Biochemist: The target is a DUF86 domain-containing protein, with this sequence: MNEKDKRSAETIIDYCDRIADYLNRFDDDKEIYMSDSLYKDACALVIIQMGEFANRFSDEFLEEYDGIEWGQLIGLRNVTAHNYENIIDDIIWEVMHDDVPEIKEYLEKILYH

The starting design is a 63-residue minibinder: SKEVRKKYDQYTEKLKLLIELLKSLIEQGDSEETIKDLIDAIASVAKFFKKYIKENYEELINQ

Predicted structure:
Amino acid sequence: MNEKDKRSAETIIDYCDRIADYLNRFDDDKEIYMSDSLYKDACALVIIQMGEFANRFSDEFLEEYDGIEWGQLIGLRNVTAHNYENIIDDIIWEVMHDDVPEIKEYLEKILYH
Amino acid sequence: SKEVRKKYDQYTEKLKLLIELLKSLIEQGDSEETIKDLIDAIASVAKFFKKYIKENYEELINQ
Repeated sequence: MNEKDKRSAETIIDYCDRIADYLNRFDDDKEIYMSDSLYKDACALVIIQMGEFANRFSDEFLEEYDGIEWGQLIGLRNVTAHNYENIIDDIIWEVMHDDVPEIKEYLEKILYH
Repeated sequence: SKEVRKKYDQYTEKLKLLIELLKSLIEQGDSEETIKDLIDAIASVAKFFKKYIKENYEELINQ
């Protein structure tokens, strides 16, 4: 793994931890999330940043470490930036719960084991 | 098998939401670049769902 890909993976792990901290701060309460534009904006920004760093992965990294839906994160970068809709908010909420823990576990395994 | 069905349901719900968003972006006349990015995200999720079904086929059909 080249040094740039390693730094991007470490950065994505840090963002995963930030998502976990946000969810814990508000007791994992979806009603608070859906009603709080600051909370939604903070989550969307972190998800966008994770997609930007995933987009920096080399082709070699993406071929070797294909256990994560990197295309989903990369493809969502511009979509989240353009629209405020309940649909986008729901997608982000599901990514934070279904994908973020899996991404962190996957990256930690390839970096630290 | 409860965990296999849970992951299957997560894939179907994710795809449903992404397709609903695609419809909304097209109706709003969003940029071709944004729509292409969303199509790429859908394709990525669909690819993983196909692999997941293939790997768990026997358990999924015996429910």

Where do they meet?

Structural biologist: The binder's two helices lie against target helices and loops. Binder L17, L18 and L21 cover a hydrophobic patch around target I91, while binder K7 and K14 form salt bridges with nearby acidic residues. Every residue I mention from 66 upward is the target's; lower numbers are the binder's. All structures and outcomes here are computed predictions, not measurements.

Biochemist: In the first trial, what does K14H/L17M/E33D/F48R do to affinity?

Structural biologist: It lowers predicted affinity, so the starting design remains our reference, the best so far. The variant has no reliable pose. Originally, K14 pairs with target E69 and D99, and F48 rests on loop residues G67, I68 and E69. Disturbing either could hurt, but I can't separate the replacements.

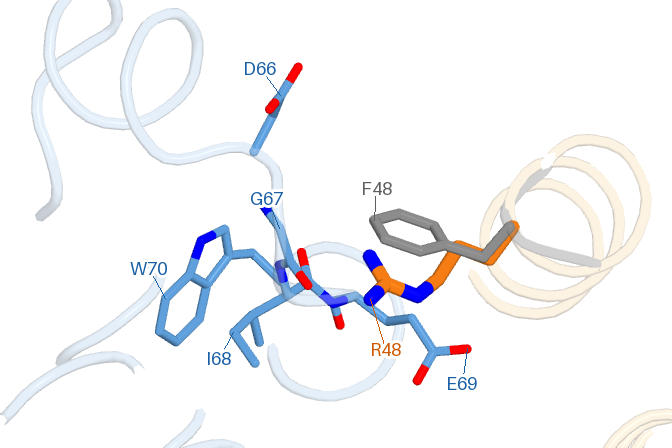
Binder F48R, overlaid on the earlier pose beside target D66 to W70, with the old side chain gray, the new one orange and target residues blue. These views use one predicted model apiece and draw its polar contacts as dashes; the discussion ignores those that don't recur across predictions.

Biochemist: Does Q10H/S44D gain or lose affinity against the reference?

Structural biologist: It is predicted to gain, and becomes the reference. On the first helix, H10 keeps glutamine's contact with target D98 and adds a hydrogen bond to E94. On the second, S44 bonds to the backbone of target Q72, whereas D44 bonds to that of G71 as well. These residues begin a helix, where exposed amide groups plausibly welcome a carboxylate. Binder Y11 also gains a hydrogen bond to E69.

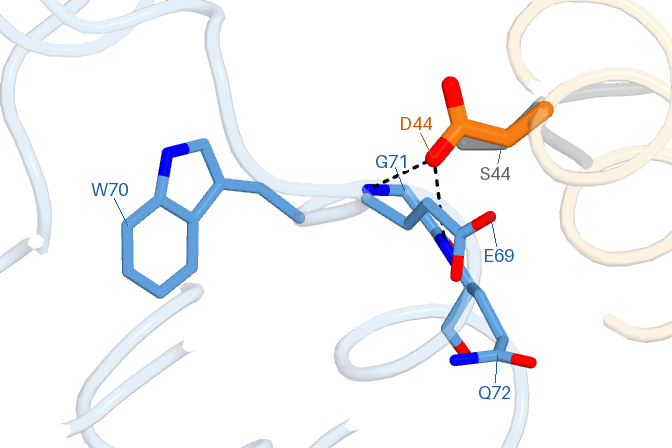
Binder S44D beside target E69, W70, G71 and Q72.

Biochemist: Is E13I positive, negative or null for affinity?

Structural biologist: Positive, by prediction, and it is carried forward. Binder E13, on the first helix, only grazes target E94, while isoleucine settles against it. It probably helps to exchange a like charge for a nonpolar group that can lie along the glutamate's carbon chain.

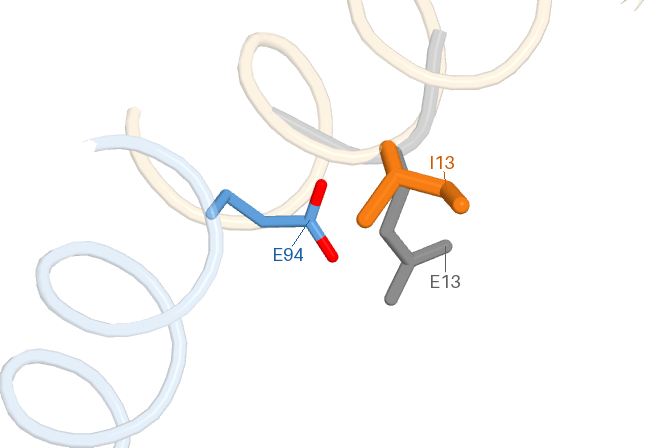
Binder E13I beside target E94.

Biochemist: Does I13V/L38F compromise binding?

Structural biologist: Yes, severely in the prediction, so the reference stands. No dependable complex emerges. Valine shortens the side chain touching target E94, and phenylalanine may crowd V79, where the second helix's L38 sits. Either could be responsible.

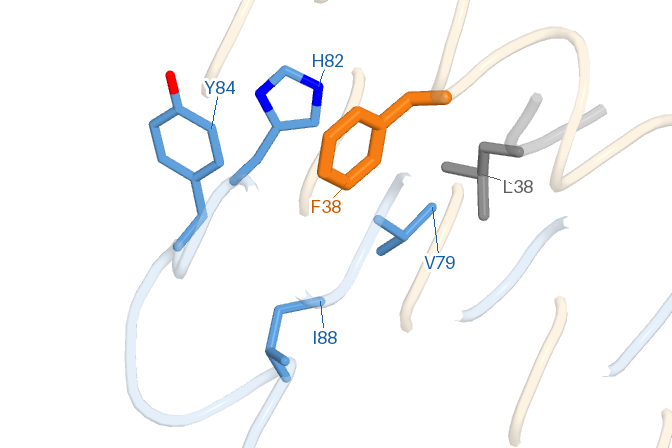
Binder L38F with target V79, H82, Y84 and I88.

Biochemist: What does S24L do to affinity?

Structural biologist: It leaves computed affinity about the same, and isn't kept. Serine on the first helix just brushes target I87. Leucine reaches both Y84 and I87, and binder E20 also meets I87. The added contacts don't explain the lack of benefit.

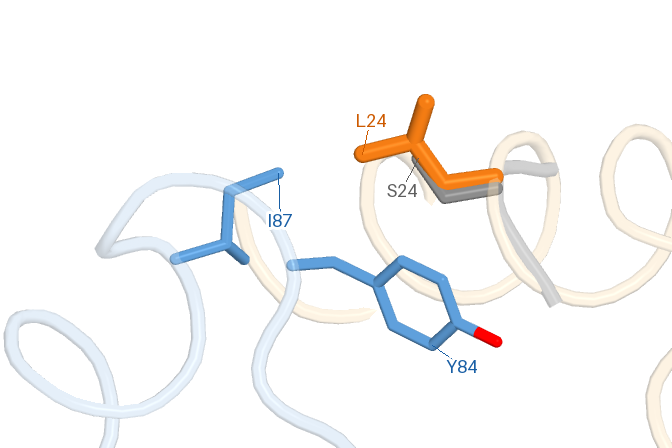
Binder S24L beside target Y84 and I87.

Biochemist: Does H10E/L17R/D30E/D37M gain or lose?

Structural biologist: It loses heavily in predicted affinity, and its placement is uncertain. In the reference, H10 bonds to target E94 and D98, which might repel a glutamate. L17 lies against I87, D90 and I91, a partly greasy setting that may suit arginine poorly. The hydrogen bonds from D30 to target Y84 and from D37 to N78 are also at stake.

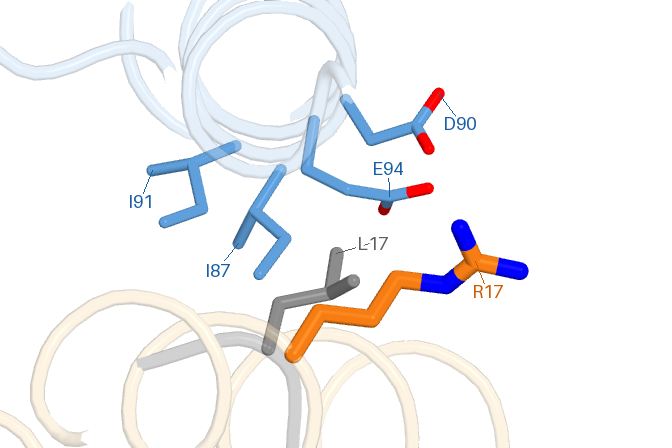
Binder L17R, overlaid on the earlier pose, with target I87, D90, I91 and E94.

Biochemist: How would you rate L25F/F48I?

Structural biologist: Strongly negative, as modelled, with no trustworthy pose to inspect. Phenylalanine adds bulk where L25 meets target Y84, and isoleucine puts a branched chain in place of the flat ring against G67, I68 and E69. Both remain hydrophobic, which suggests that shape matters at one site or both.

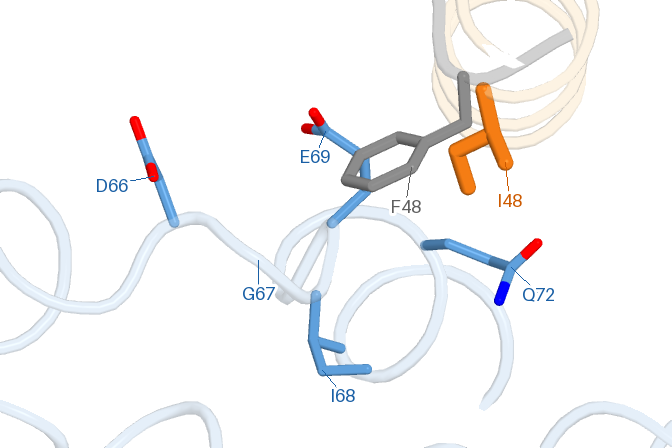
Binder F48I with target D66 to E69 and Q72.

Biochemist: Does H10Q weaken binding?

Structural biologist: Yes, predicted binding weakens, so H10 stays. Glutamine still touches target D98 but gives up histidine's hydrogen bonds to E94 and D98, along with its packing against E94. This reversal isolates one replacement from the earlier pair and indicates that histidine contributes in its own right.

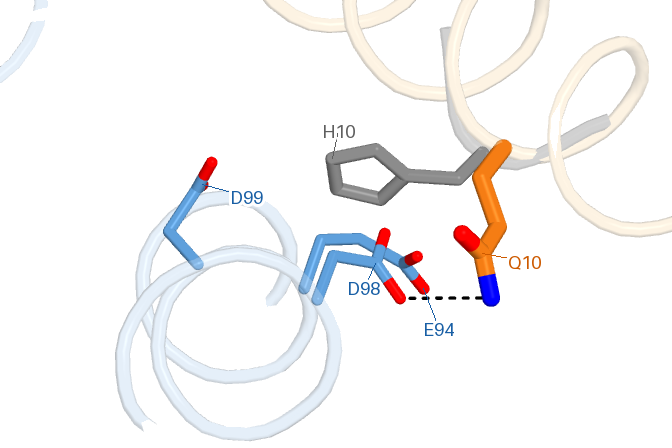
Binder H10Q beside target E94, D98 and D99.

Biochemist: What happens to affinity with Y11N/L17Y/S24T/F48M?

Structural biologist: It is predicted to fall sharply, and the binder can't be placed with confidence. Asparagine may be too short to reproduce Y11's bond to target E69, tyrosine may overfill L17's place by I91, and methionine lacks F48's ring. None can be blamed individually.

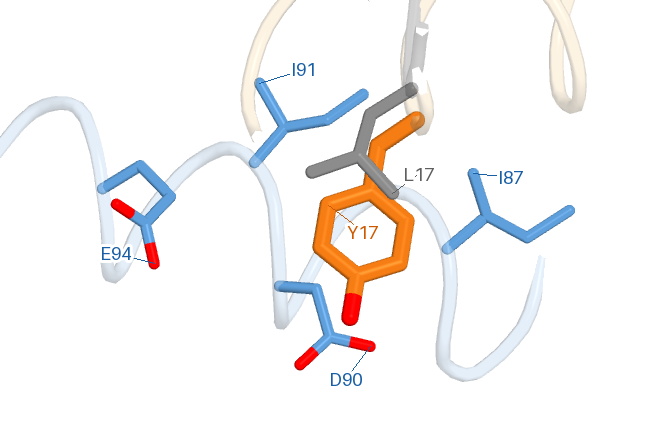
Binder L17Y with target I87, D90, I91 and E94.

Biochemist: Is D30K/D44H a gain or a loss?

Structural biologist: A predicted loss. In the binder's loop, D30 bonds to target Y84, whereas lysine finds no lasting partner. H44 still touches G71 but drops the backbone bonds to G71 and Q72. Binder Y11 also loses its bond to E69. Although this target surface is acidic, removing binder acids apparently can cost specific hydrogen bonds.

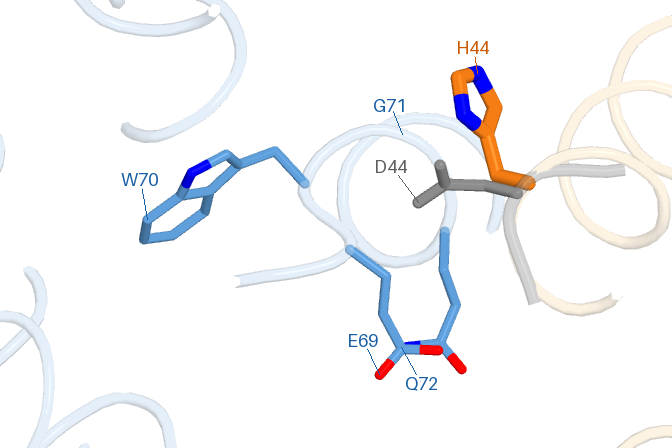
Binder D44H beside target E69, W70, G71 and Q72.

Biochemist: Rate D44R: positive, negative or null?

Structural biologist: Strongly negative in the prediction. Arginine forms a salt bridge with target E69, but aspartate's backbone bonds disappear, as do E69's links to binder Y11 and K14. I infer that arginine abandons the start of the target helix and competes for a glutamate that already has partners.

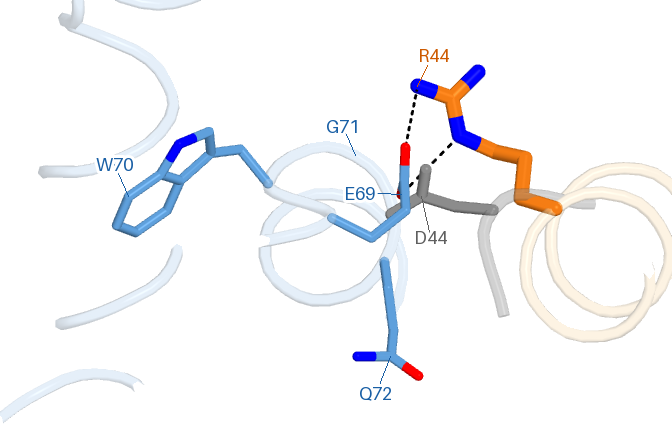
Binder D44R beside target E69, W70, G71 and Q72.

Biochemist: Does K7R/S24I/L25M/F48W compromise binding?

Structural biologist: Yes, modelled binding is far weaker, with no clear bound arrangement. The replacements alter K7's salt bridge site at target E102, the packing near Y84 and I87, and the ring against the E69 loop. Tryptophan might be too large there, but that is conjecture.

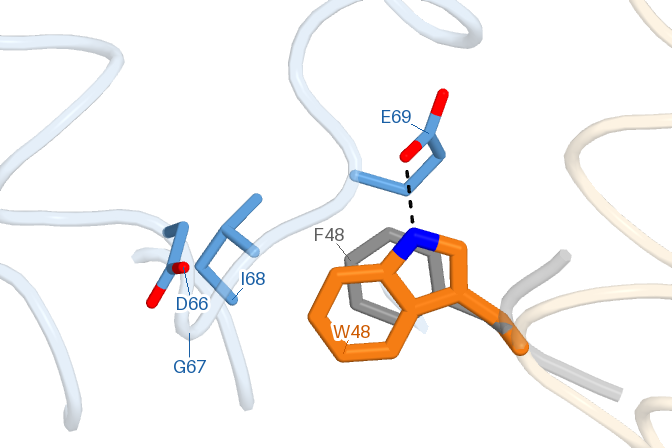
Binder F48W beside target D66, G67, I68 and E69.

Biochemist: What does F48N alone do?

Structural biologist: It greatly lowers predicted affinity. Asparagine hydrogen-bonds to target E69 but loses phenylalanine's contact with G67 and I68. Binder K14's salt bridge to E69 goes too, as does packing by L25 on Y84 and A41 on G75. A small polar group seems unable to make up for the ring's coverage of this loop.

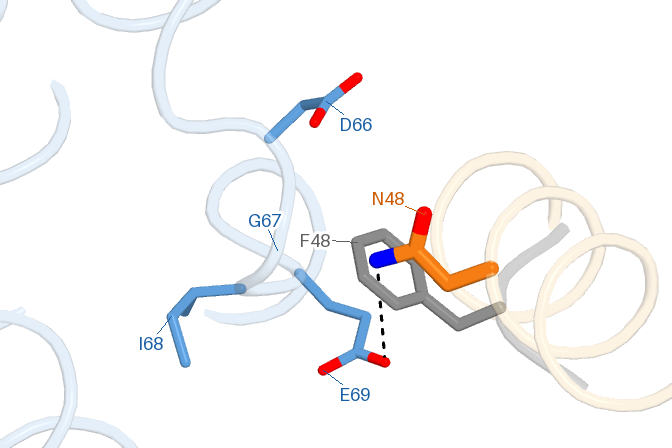
Binder F48N beside target D66, G67, I68 and E69.

Biochemist: Does L17R/L21V/V45N/F48W gain or lose affinity?

Structural biologist: It is expected to lose a great deal, and the pose is unresolved. In the reference, L17 and L21 cover target I91 and its neighbours, while V45 rests on Q72. Adding charge, shortening a leucine and making V45 polar could all erode that packing, and tryptophan's share remains unknown.

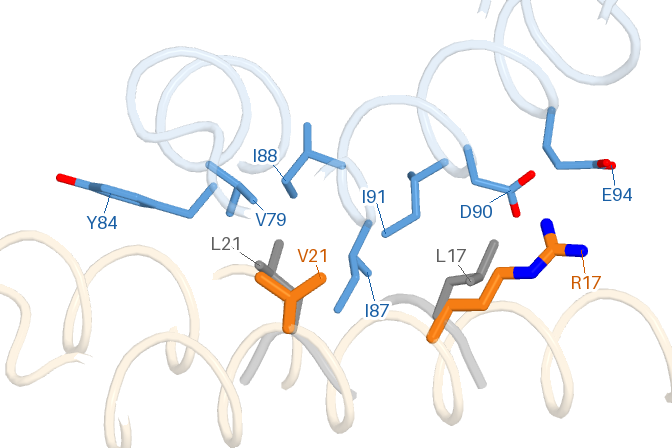
Binder L17R/L21V with target residues including V79, Y84, I87 and I91.

Biochemist: How do you rate Q28N/D30E/F48H/N62S?

Structural biologist: Positive, as predicted, and this becomes the reference. H48 keeps a ring against target I68 and E69, losing the G67 contact but adding hydrogen bonds to the backbone of D66 and I68. The longer E30 retains the bond to Y84 and also reaches H82. N28 sits against Y84, which glutamine only skims, and position 62 has no steady contact before or after. Histidine's combination of flat shape and polarity plausibly suits the loop, though no replacement is isolated here.

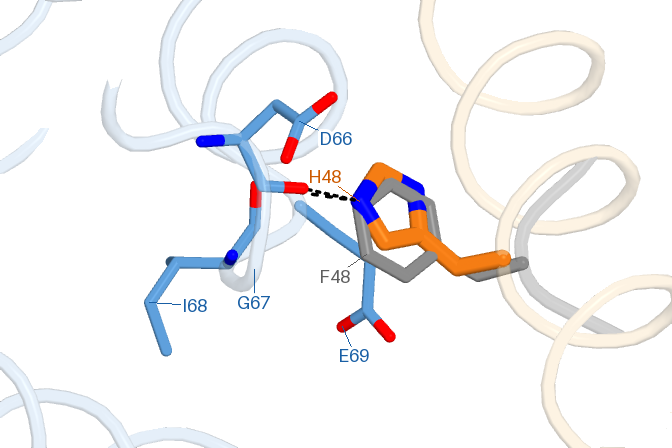
Binder F48H beside target D66, G67, I68 and E69.

Biochemist: Does L17E/E30W/H48Y/K51R impair binding?

Structural biologist: Yes, greatly in the prediction, and no convincing pose remains. L17E puts an acid beside target D90 and hydrophobic I91. The larger rings may disrupt E30's bonds to H82 and Y84 and H48's bonds to the loop backbone. K51 has little contact with D66 to lose.

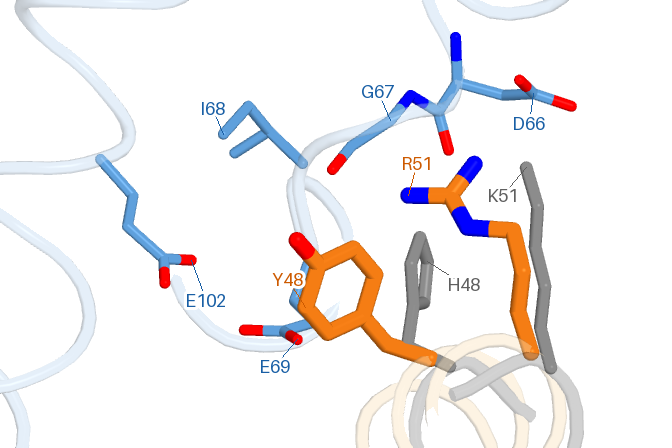
Binder H48Y/K51R, overlaid on the earlier pose, with target D66 to E69 and E102.

Biochemist: What does N28E/L38A do to affinity?

Structural biologist: It lowers computed affinity, so neither replacement is kept. E28 still meets target Y84, but alanine hardly reaches V79, where leucine packs. Binder L18, L25 and A41 also lose contacts, with I91, Y84 and G75 respectively. Lost bulk at 38 may loosen the interface, though the new charge could contribute.

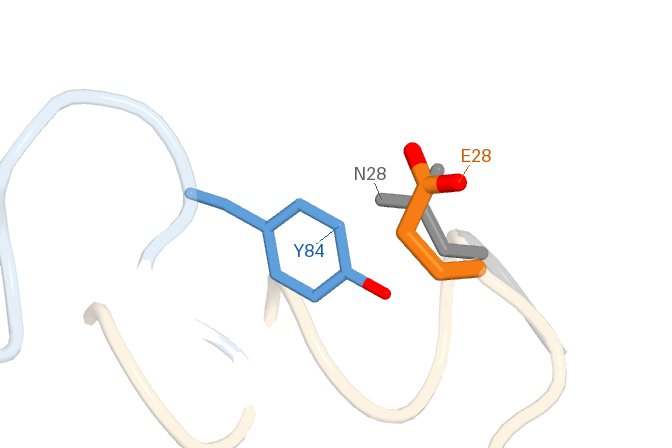
Binder N28E beside target Y84.

Biochemist: Which design is best overall?

Structural biologist: The one carrying Q10H/E13I/Q28N/D30E/S44D/F48H/N62S. It is predicted to bind far better than the start, with a confidently modelled interface. Its sequence is: SKEVRKKYDHYTIKLKLLIELLKSLIENGESEETIKDLIDAIADVAKHFKKYIKENYEELISQ

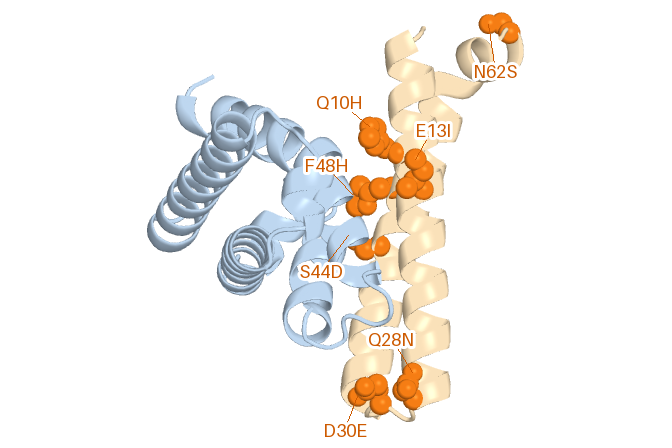
The whole final complex, with the target pale blue, the binder pale orange and side chains that differ from the start as orange spheres.

Biochemist: So what does this target want from a binder?

Structural biologist: The predictions favor a hydrophobic centre bordered by well-placed polar groups. Binder leucines 17, 18, 21, 25 and 38 cover the surface around target V79, Y84 and I91. Along the acidic edge, they favor K7 and K14 for salt bridges, H10 and Y11 for hydrogen bonds, and nonpolar I13 against target E94. Aspartate at 44 suits the backbone of G71 and Q72, a compact ring such as histidine at 48 suits the neighbouring loop, and glutamate at 30 reaches H82 and Y84.

Single replacements argue against glutamine at 10, glutamate at 13, arginine at 44 and asparagine at 48. Less certainly, because those replacements come in groups, the predictions also disfavor charging or resizing the central leucines, and putting larger rings or ringless side chains at 48.